Target, a bacterial protein containing a CdiA C-terminal tRNA nuclease domain: MSKKYEVVVKTDLIDSPHDHEMTAAVILAHHFKTNVIFLRPERKKTPDIEANGTKWEVKSPKGDGRKTIDNNLRTARKQSHNIVIDLRRAKLHQKKAEARIRYYLASGPHDIKRLKIITKARKIIDIL

Starting antibody Fv: VH: EVQLVQSGAEVKKPGASVKVSCEASGYNITDYAINWVRQATGQGPEWMGWMKVKTGVKGYAQKFQGRVTLTGDTSISTAYMELSSLRSEDTAVYYCARLLRPKGRFGFLGSDLWGRGTLVTVSS VL: DIVMTQSPSILSASVGDRVTITCRASQTVGNYLAWYQQKPAEAPKLLIYKASTLQSGVPSRFSGSGSGTEFTLTISSLQPDDFGIYYCQQLRRYPTNFGQGTKVEIK

Predicted starting complex, target first:
């Protein structure tokens, strides 16, 4: 009997997540084995989602350059110490994107506590 | 041809639960969200929540959070609304409705297709 | 919550009259406003969405206008089939609540 974890939207209706963001949340809910909530942005630095009390920033890069990864990590760090990079829409090859993320984390000081990747195959990779 | 077919009227005692079904016919239920709205006699409609049946992604009115459960089964083109811990003030007609959405952005413009309603009566 | 207030609550009118129903929101909803008609013992029927866009199959005598906090549904020449209760609904913020309704009845 399969378990069904809920994804609940609490944003304003006009700020509802896009379909790709909803799919990412469903993938995360199954991985965490818990409900995932899209948070209402009530402050400038509100993370996108909450799962089991942990707040995550989710980025979904579309580009094919290494600067795309760096820019997404830089902006995500401003919002949360817990980051998900959803590669399902990225034009950059997955292994190159993974390598760039690992390089970024190794290349200097950062405040990231947790980092997960959603692969093109809808799998989760724990980087941190 | 295109319709939402709801389950029949129900009579319940306080403290019980009710589960209303809503079957989509003539269109693909996975293309839209299903909205749930109730209406007590002589009153205006009251929004309860919505769900995309394909993904299970949903939103609830806070008033019903914890009492309402929205589910679905795409294999039989059906959405469900379950309301628990029923009280006499939950007596109403319960509607499912298809949400009309804008292109390219998830959001809602209104409900363009409605079921006929399911009367739920809660009495001791 | 956004409070949606309709006026008038009851409107008595004759066939052929021009009818105007107002819906006011307690805070801006932009143009995320729908209008519905409900006849006795029936589900609501969508008339207008995005404040002014006529739903397919709805007669052209129905029109909607307004933005922000004040909205109007107009029936240019009332027909016998138009008697019933009219509701507005805002779709900007949860909960996407309705107005309390305006009953249009035969004078």
């Amino acid at each position: 009997m399969s378990k069904k974890y809920e994804v609940v939207v609490k944003t304003d209706l006009i700020d509802s997540p896009h379909d790709h963001e909803m799919t990412a949340a469903v993938i995360l809910a199954h991985h965490f084995k818990t409900n995932v909530i899209f948070l209402r942005p009530e402050r400038k630095k509100t993370p996108d989602i909450e799962a089991n009390g942990t707040k995550w920033e989710v980025k979904s890069p579309k580009g094919d350059g290494r600067k795309t990864i760096d820019n997404n990590l830089r902006t995500a760090r401003k919002q949360s110490h817990n980051i998900v990079i959803d590669l399902r829409r990225a034009k950059l090859h997955q292994k190159k994107a993974e390598a760039r993320i690992r390089y970024y984390l190794a290349s200097g000081p950062h405040d990231i506590k947790r980092l997960k990747i959603i692969t093109k195959a809808r799998k989760i990779i724990d980087i941190l | 041809e295109v319709q939402l077919v709801q389950s029949g009227a129900e009579v319940k005692k306080p403290g019980a639960s009710v589960k209303v079904s809503c079957e989509a016919s003539g269109y693909n239920i996975t293309d839209y969200a299903i909205n749930w709205v109730r209406q007590a006699t002589g009153q205006g409609p009251e929004w309860m929540g919505w769900m995309k049946v394909k993904t299970g992604v949903k939103g609830y009115a806070q008033k019903f959070q914890g009492r309402v459960t929205l589910t679905g089964d795409t294999s039989i083109s059906t959405a469900y609304m379950e309301l628990s811990s029923l009280r006499s003030e939950d007596t109403a007609v319960y509607y499912c409705a298809r949400l009309l959405r804008p292109k390219g952005r998830f959001g809602f413009l209104g409900s363009d297709l409605w079921g006929r309603g399911t009367l739920v009566t809660v009495s001791s | 919550d956004i409070v949606m207030t309709q006026s008038p609550s009851i409107l008595s009118a004759s066939v052929g009259d021009r009818v105007t129903i107002t819906c006011r929101a307690s805070q801006t909803v932009g143009n995320y406003l729908a209008w519905y008609q409900q006849k006795p013992a029936e589900a609501p029927k969508l008339l207008i969405y995005k404040a002014s866009t006529l739903q397919s199959g709805v007669p052209s005598r129905f029109s909607g206008s307004g933005s922000g906090t004040e909205f109007t549904l107009t029936i240019s020449s009332l027909q016998p089939d138009d008697f019933g209760i009219y509701y507005c609904q805002q779709l900007r913020r949860y909960p996407t609540n309705f107005g309390q309704g305006t009953k249009v009845e035969i004078k």

The site comprises a target strand (Val7 to Val9), loop residues Glu6, Lys10 to Ile14 and Ser16, and a helix bearing Asp19, Met22, Thr23 and Val26. Binder residues are labelled VH or VL, and unlabelled residues belong to the target. Numbering is sequential along each chain.

At the start, CDR-H2 runs along the strand, CDR-H2 and CDR-H3 reach the helix, and CDR-L3 meets the loop around Leu13. Each candidate is compared with the parent, the best design so far. All structures and outcomes are model predictions, so experiments might tell a different story.

## Candidate 1

How does VH Arg105→Tyr fare against the parent?

Prediction: It fares worse. In CDR-H3, the arginine rests against His18, whereas tyrosine finds no lasting contact. VH Phe106 takes over at His18, but VH Arg101 loses its salt bridge to Asp19, so the cost may involve the wider loop.

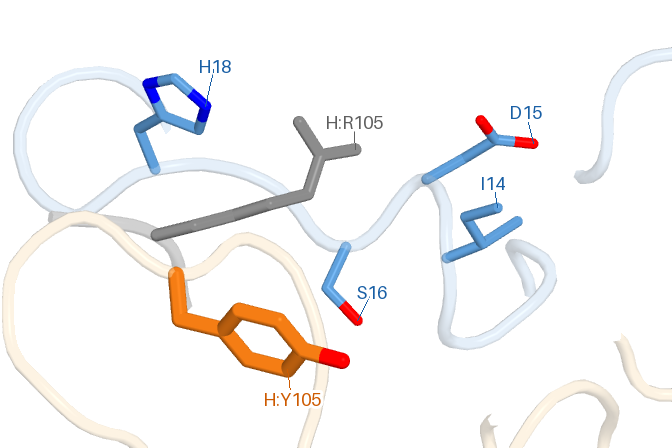
VH Arg105→Tyr near Ser16 and His18, with the old side chain gray, the new one orange and target residues blue. Each close-up shows one of several predicted models, with close polar atoms joined by dashes; a bond that most other predictions lack is treated as absent in the text.

## Candidate 2

Is binding tighter, looser or the same with VH Gly59→Asn?

Prediction: Looser. This CDR-H2 glycine only grazes Val9, while asparagine hydrogen-bonds to its backbone. The new bond may not repay the cost of fitting a side chain here.

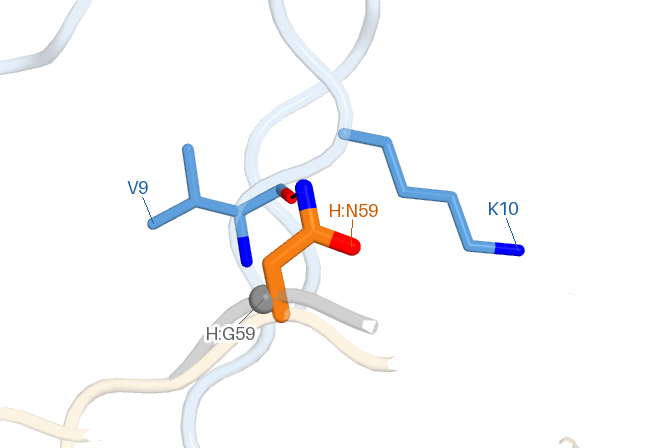
VH Gly59→Asn beside Val9 and Lys10.

## Candidate 3

Are VH Arg101→Lys, VL Arg92→Asn and VL Tyr94→Gly together favourable for binding?

Prediction: Strongly unfavourable. In the parent, VH Arg101 pairs with Asp19, VL Arg92 bonds backbone to backbone with Leu13, and VL Tyr94 covers Val9, Thr11 and Leu13. The candidate has no reliable bound structure, and no single mutation can be blamed.

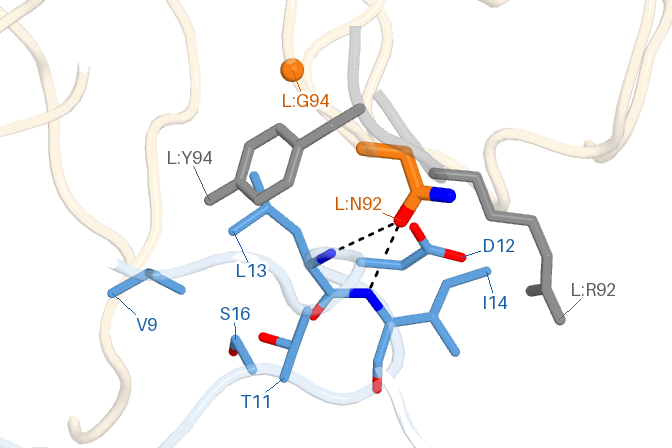
VL Arg92→Asn and VL Tyr94→Gly near Val9, Thr11 and Leu13.

## Candidate 4

Would VH Phe108→Trp be preferred over the parent?

Prediction: No; neither binds better. Both aromatic side chains sit against Leu13, so this CDR-H3 position appears to tolerate extra bulk without profiting. Elsewhere, VH Tyr60 loses its hydrogen bond to Glu6.

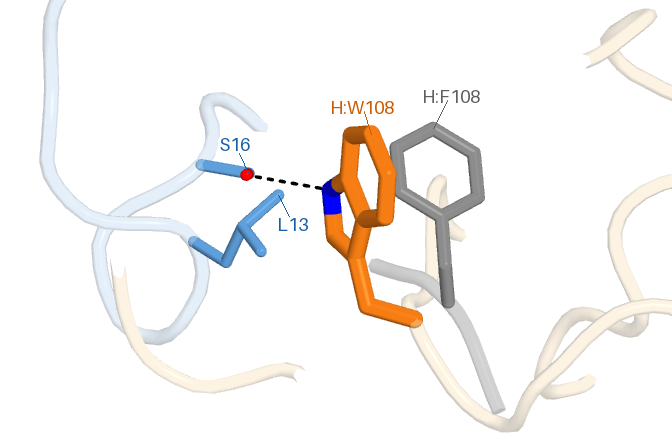
VH Phe108→Trp beside Leu13 and Ser16.

## Candidate 5

How does VL Tyr94→Phe compare with the parent?

Prediction: It fares far worse. The tyrosine lies across Val9, Thr11 and Leu13, but with phenylalanine the binder cannot be placed with confidence. Only a hydroxyl is removed, suggesting that a polar tip matters, although the parent's contacts show no hydrogen bond from it.

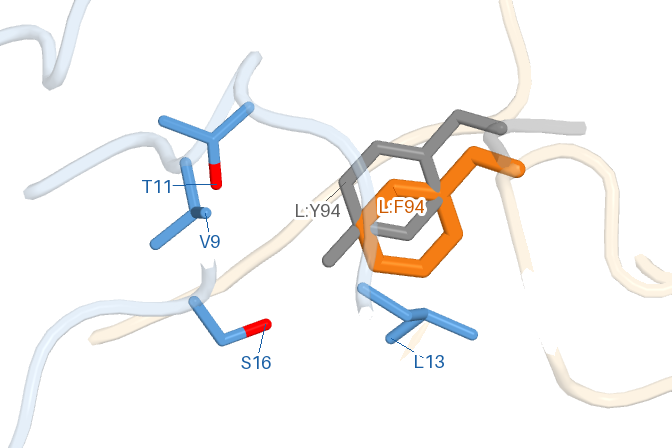
VL Tyr94→Phe near Val9, Thr11 and Leu13.

## Candidate 6

What is the verdict on VH Thr55→Ser: tighter, looser or the same?

Prediction: About the same. Threonine brushes Val26, and serine brushes Lys4 and Val26, so the lost methyl seems to contribute little. VL Tyr94 gains contact with Lys10, while the bond from VH Tyr60 to Glu6 disappears.

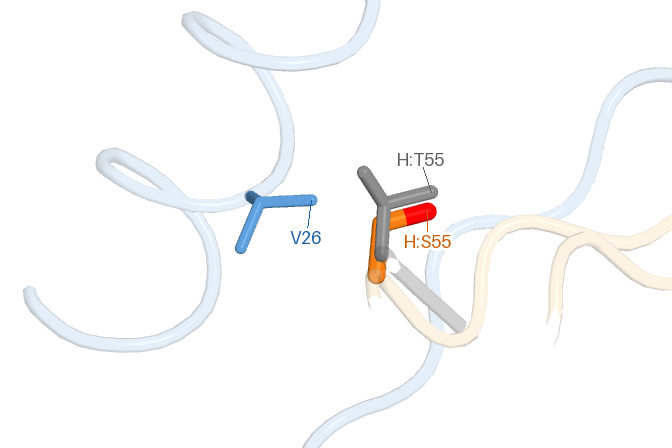
VH Thr55→Ser beside Val26.

## Candidate 7

Is VL Arg93→Ile favourable or unfavourable?

Prediction: Very unfavourable. This CDR-L3 arginine lies against Asp12 and forms a salt bridge with it, despite the like charge of nearby Arg40. Isoleucine yields no dependable complex. A branched hydrocarbon probably suits these charged surroundings poorly.

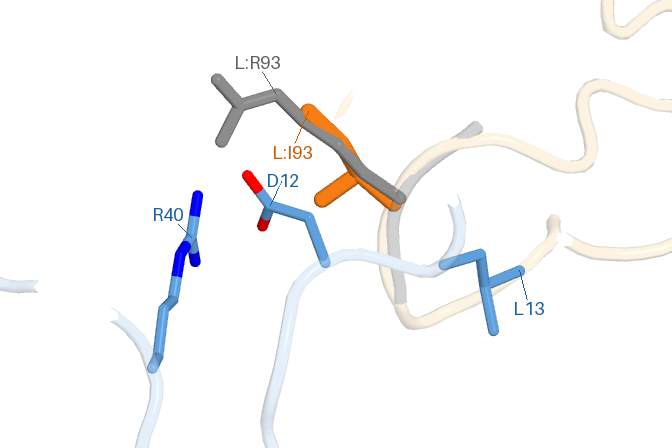
VL Arg93→Ile near Asp12, Leu13 and Arg40.

## Candidate 8

Would VL Thr96→Ser be chosen over the parent?

Prediction: Yes, it binds better, and becomes the parent. Threonine presses against Leu13, which serine only skims, and VH Trp50 gains contact with Met22. Removing a methyl may let the binder settle more comfortably.

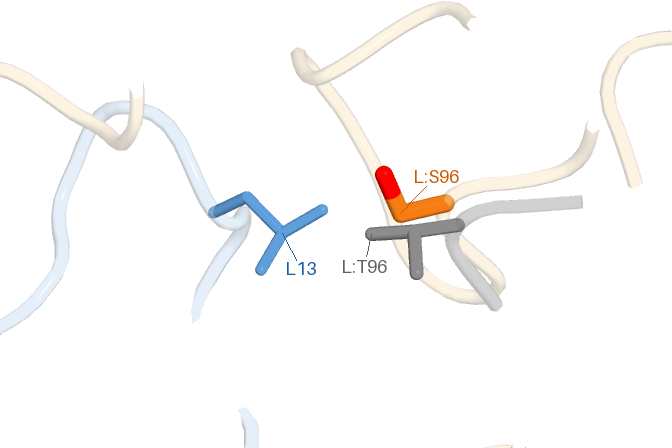
VL Thr96→Ser beside Leu13.

## Candidate 9

How does VL Arg93→Gln fare?

Prediction: About equally. Glutamine gives up the Asp12 salt bridge and only lightly touches Asp12 and Leu13, but it also removes the like charge near Arg40. These effects may cancel. Alongside the isoleucine result, this suggests that polarity matters more than charge here.

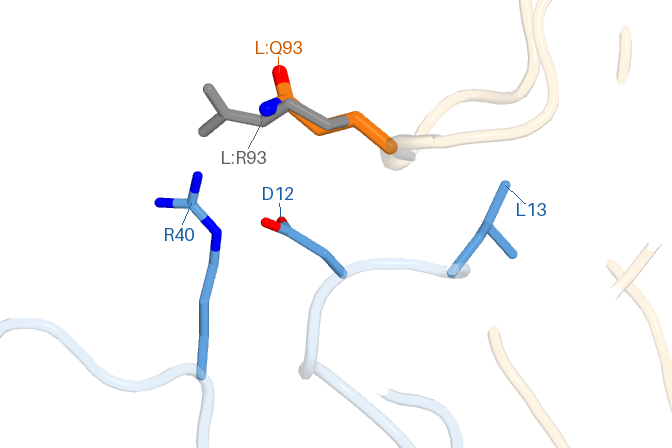
VL Arg93→Gln near Asp12, Leu13 and Arg40.

## Candidate 10

Does VH Arg101→Lys make binding tighter, looser or the same?

Prediction: Much the same. Arginine pairs with Asp19 and hydrogen-bonds to the Pro17 backbone, while lysine holds no consistent contact. Those bonds appear dispensable, perhaps because VH Lys52 also pairs with Asp19 in the parent.

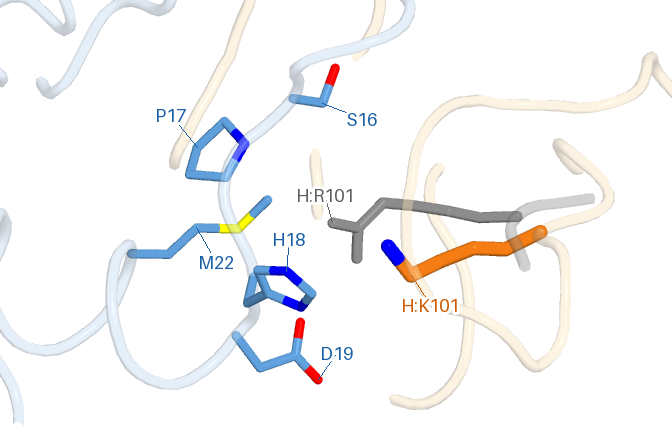
VH Arg101→Lys near Pro17 and Asp19.

## Candidate 11

Does VH Val57→Ala help or hinder binding?

Prediction: It hinders greatly. Both residues contact Val7 and Met22, so the partners alone do not explain the drop. Alanine probably underfills the hydrophobic space between strand and helix.

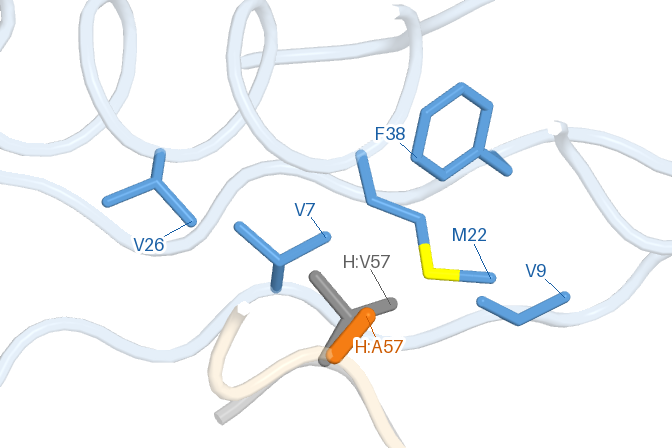
VH Val57→Ala among Val7, Val9, Met22 and Val26.

## Candidate 12

Would VH Lys52→Arg, VH Gly59→Gln and VL Arg92→Tyr together be preferred?

Prediction: No, the parent binds far better. There, VH Lys52 pairs with Asp19 and leans on Met22, VH Gly59 grazes Val9, and VL Arg92 bonds to the Leu13 and Ile14 backbone. No trustworthy arrangement emerges for the candidate. Crowding at VH 59 is plausible, but is not isolated here.

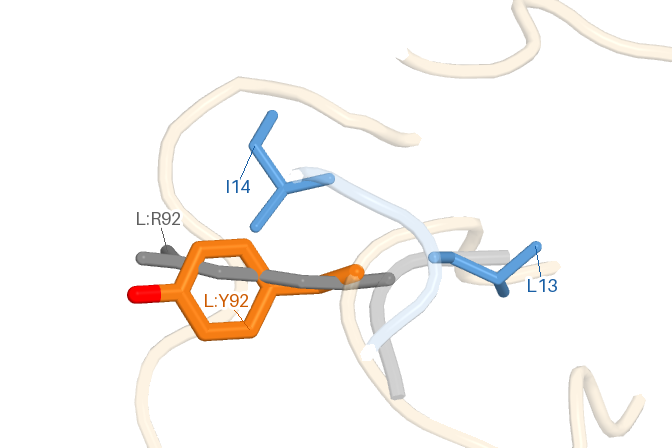
VL Arg92→Tyr beside Leu13 and Ile14.

## Candidate 13

How does VL Tyr94→Arg fare against the parent?

Prediction: It fares better and is carried forward. Tyrosine now lies against Thr11, Asp12 and Leu13. Arginine instead rests on Lys10 and hydrogen-bonds to the backbone of Lys10 and Thr11, while its own backbone bonds to Asp12. These bonds apparently outweigh the like charge of nearby Arg40, and phenylalanine's side chain can offer none.

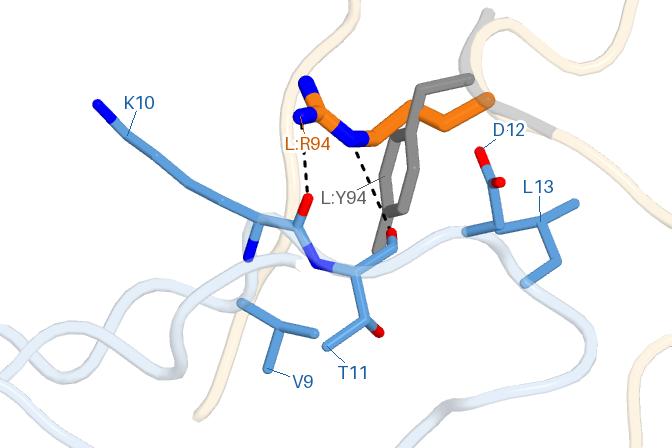
VL Tyr94→Arg beside Lys10, Thr11 and Asp12.

## Candidate 14

Is binding tighter, looser or unchanged with VH Gly59→Tyr?

Prediction: Much looser. The glycine's faint touch on Val9 gives way to a complex with no well-defined geometry. An aromatic ring probably needs more room than this spot allows.

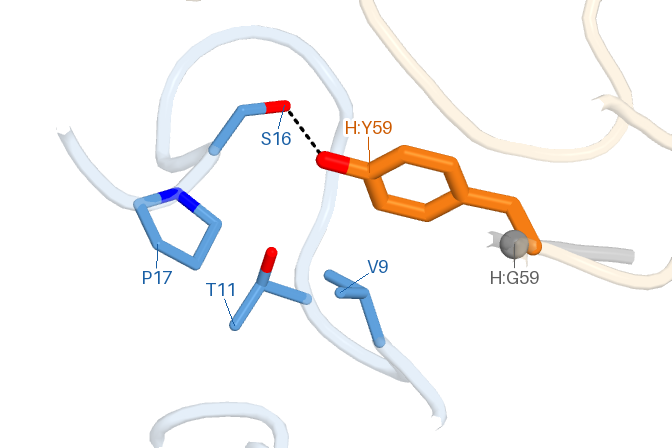
VH Gly59→Tyr near Val9, Thr11 and Ser16.

## Candidate 15

Are VH Thr55→Leu, VH Gly107→Asn and VL Arg92→Tyr together favourable or unfavourable?

Prediction: Favourable, and all three enter the parent. VH Thr55 only skims Met22, Thr23 and Val26, whereas leucine settles against Met22, a good hydrophobic match. VH 107 has no lasting target contact either way. VL Tyr92 keeps arginine's backbone bonds to Leu13 and Ile14 and its packing against Ile14. The leucine offers the most visible explanation, but credit cannot be divided.

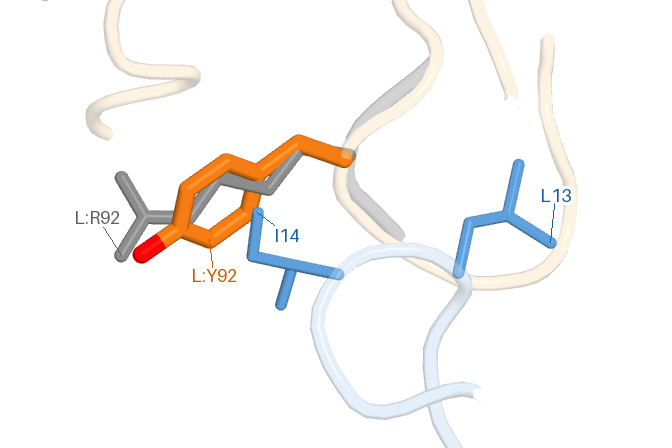
VL Arg92→Tyr beside Leu13 and Ile14.

## Candidate 16

Would VH Gly56→Tyr, VH Val57→Ser and VH Gly59→Ile together be preferred?

Prediction: No, the parent binds much better. Its glycines lightly touch Val7 and Val9, respectively, and its valine contacts Val7 and Met22. The candidate's placement is uncertain. Shrinking VH 57 and enlarging VH 59 both echo earlier setbacks, though the individual effects are unknown.

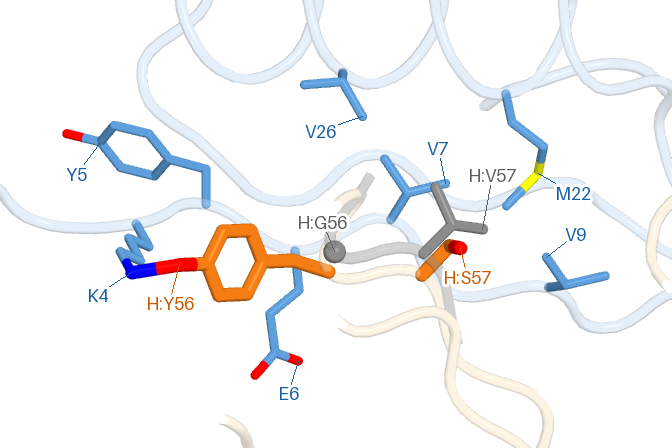
VH Gly56→Tyr and VH Val57→Ser near Val7, Val9 and Met22.

## Candidate 17

How does VH Gly59→Tyr fare in the current parent?

Prediction: It fares far worse. Where glycine grazes Val9, tyrosine contacts Val9 and Leu13 and hydrogen-bonds to Thr11 and Ser16. VL Arg94 also gains a bond to the Val9 backbone. However, VH Trp47 loses Leu13, and VH Trp50 loses Val9 and Met22. The ring seems to win its contacts by displacing more valuable ones.

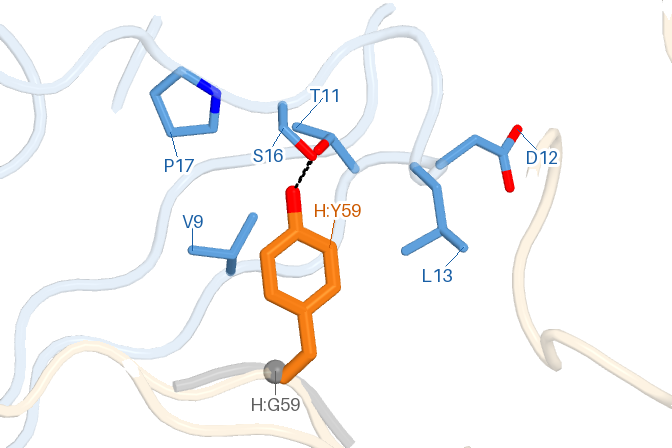
VH Gly59→Tyr near Val9, Thr11, Leu13 and Ser16.

## The final design

Candidate 15 is the best overall, with a confidently modelled interface and far better predicted binding than the start. It carries VH Thr55→Leu, VH Gly107→Asn, VL Arg92→Tyr, VL Tyr94→Arg and VL Thr96→Ser.

Final sequence: VH: EVQLVQSGAEVKKPGASVKVSCEASGYNITDYAINWVRQATGQGPEWMGWMKVKLGVKGYAQKFQGRVTLTGDTSISTAYMELSSLRSEDTAVYYCARLLRPKGRFNFLGSDLWGRGTLVTVSS VL: DIVMTQSPSILSASVGDRVTITCRASQTVGNYLAWYQQKPAEAPKLLIYKASTLQSGVPSRFSGSGSGTEFTLTISSLQPDDFGIYYCQQLYRRPSNFGQGTKVEIK

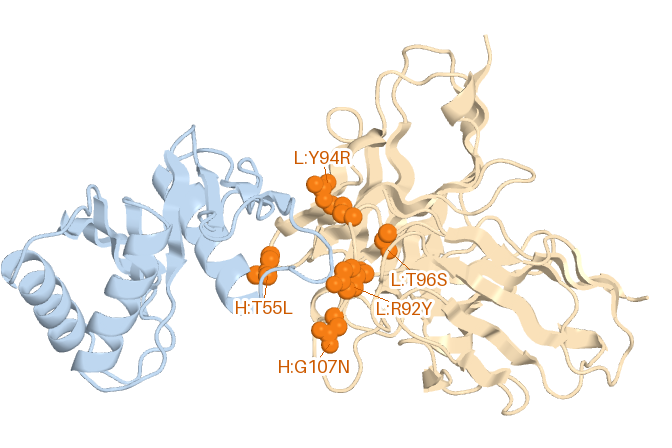
The final complex, with the target pale blue, the binder pale orange and side chains that differ from the start as orange spheres.

## What this target wants

The predictions favor hydrophobic cover for Val7, Val9 and Met22, shared among VH Trp50, Leu55, Val57 and Phe106. Aromatic rings also meet Leu13 (VH Trp47 and Phe108) and Ile14 (VL Tyr32 and Tyr92), while serine does better than threonine at VL 96.

Backbone bonds anchor the modelled interface. VH Lys58 pairs with the strand at Val7 and Val9, VL 92 holds Leu13 and Ile14, and arginine, the best residue tried at VL 94, engages Lys10 to Asp12. VH Lys58, VH Lys52 and VL Arg93 form salt bridges to Glu6, Asp19 and Asp12, respectively, although glutamine serves about as well at VL 93.

The predictions favor keeping glycine at VH 59 and arginine over tyrosine at VH 105. They argue against shrinking VH Val57, and against purely hydrophobic side chains such as isoleucine at VL 93 or phenylalanine at VL 94.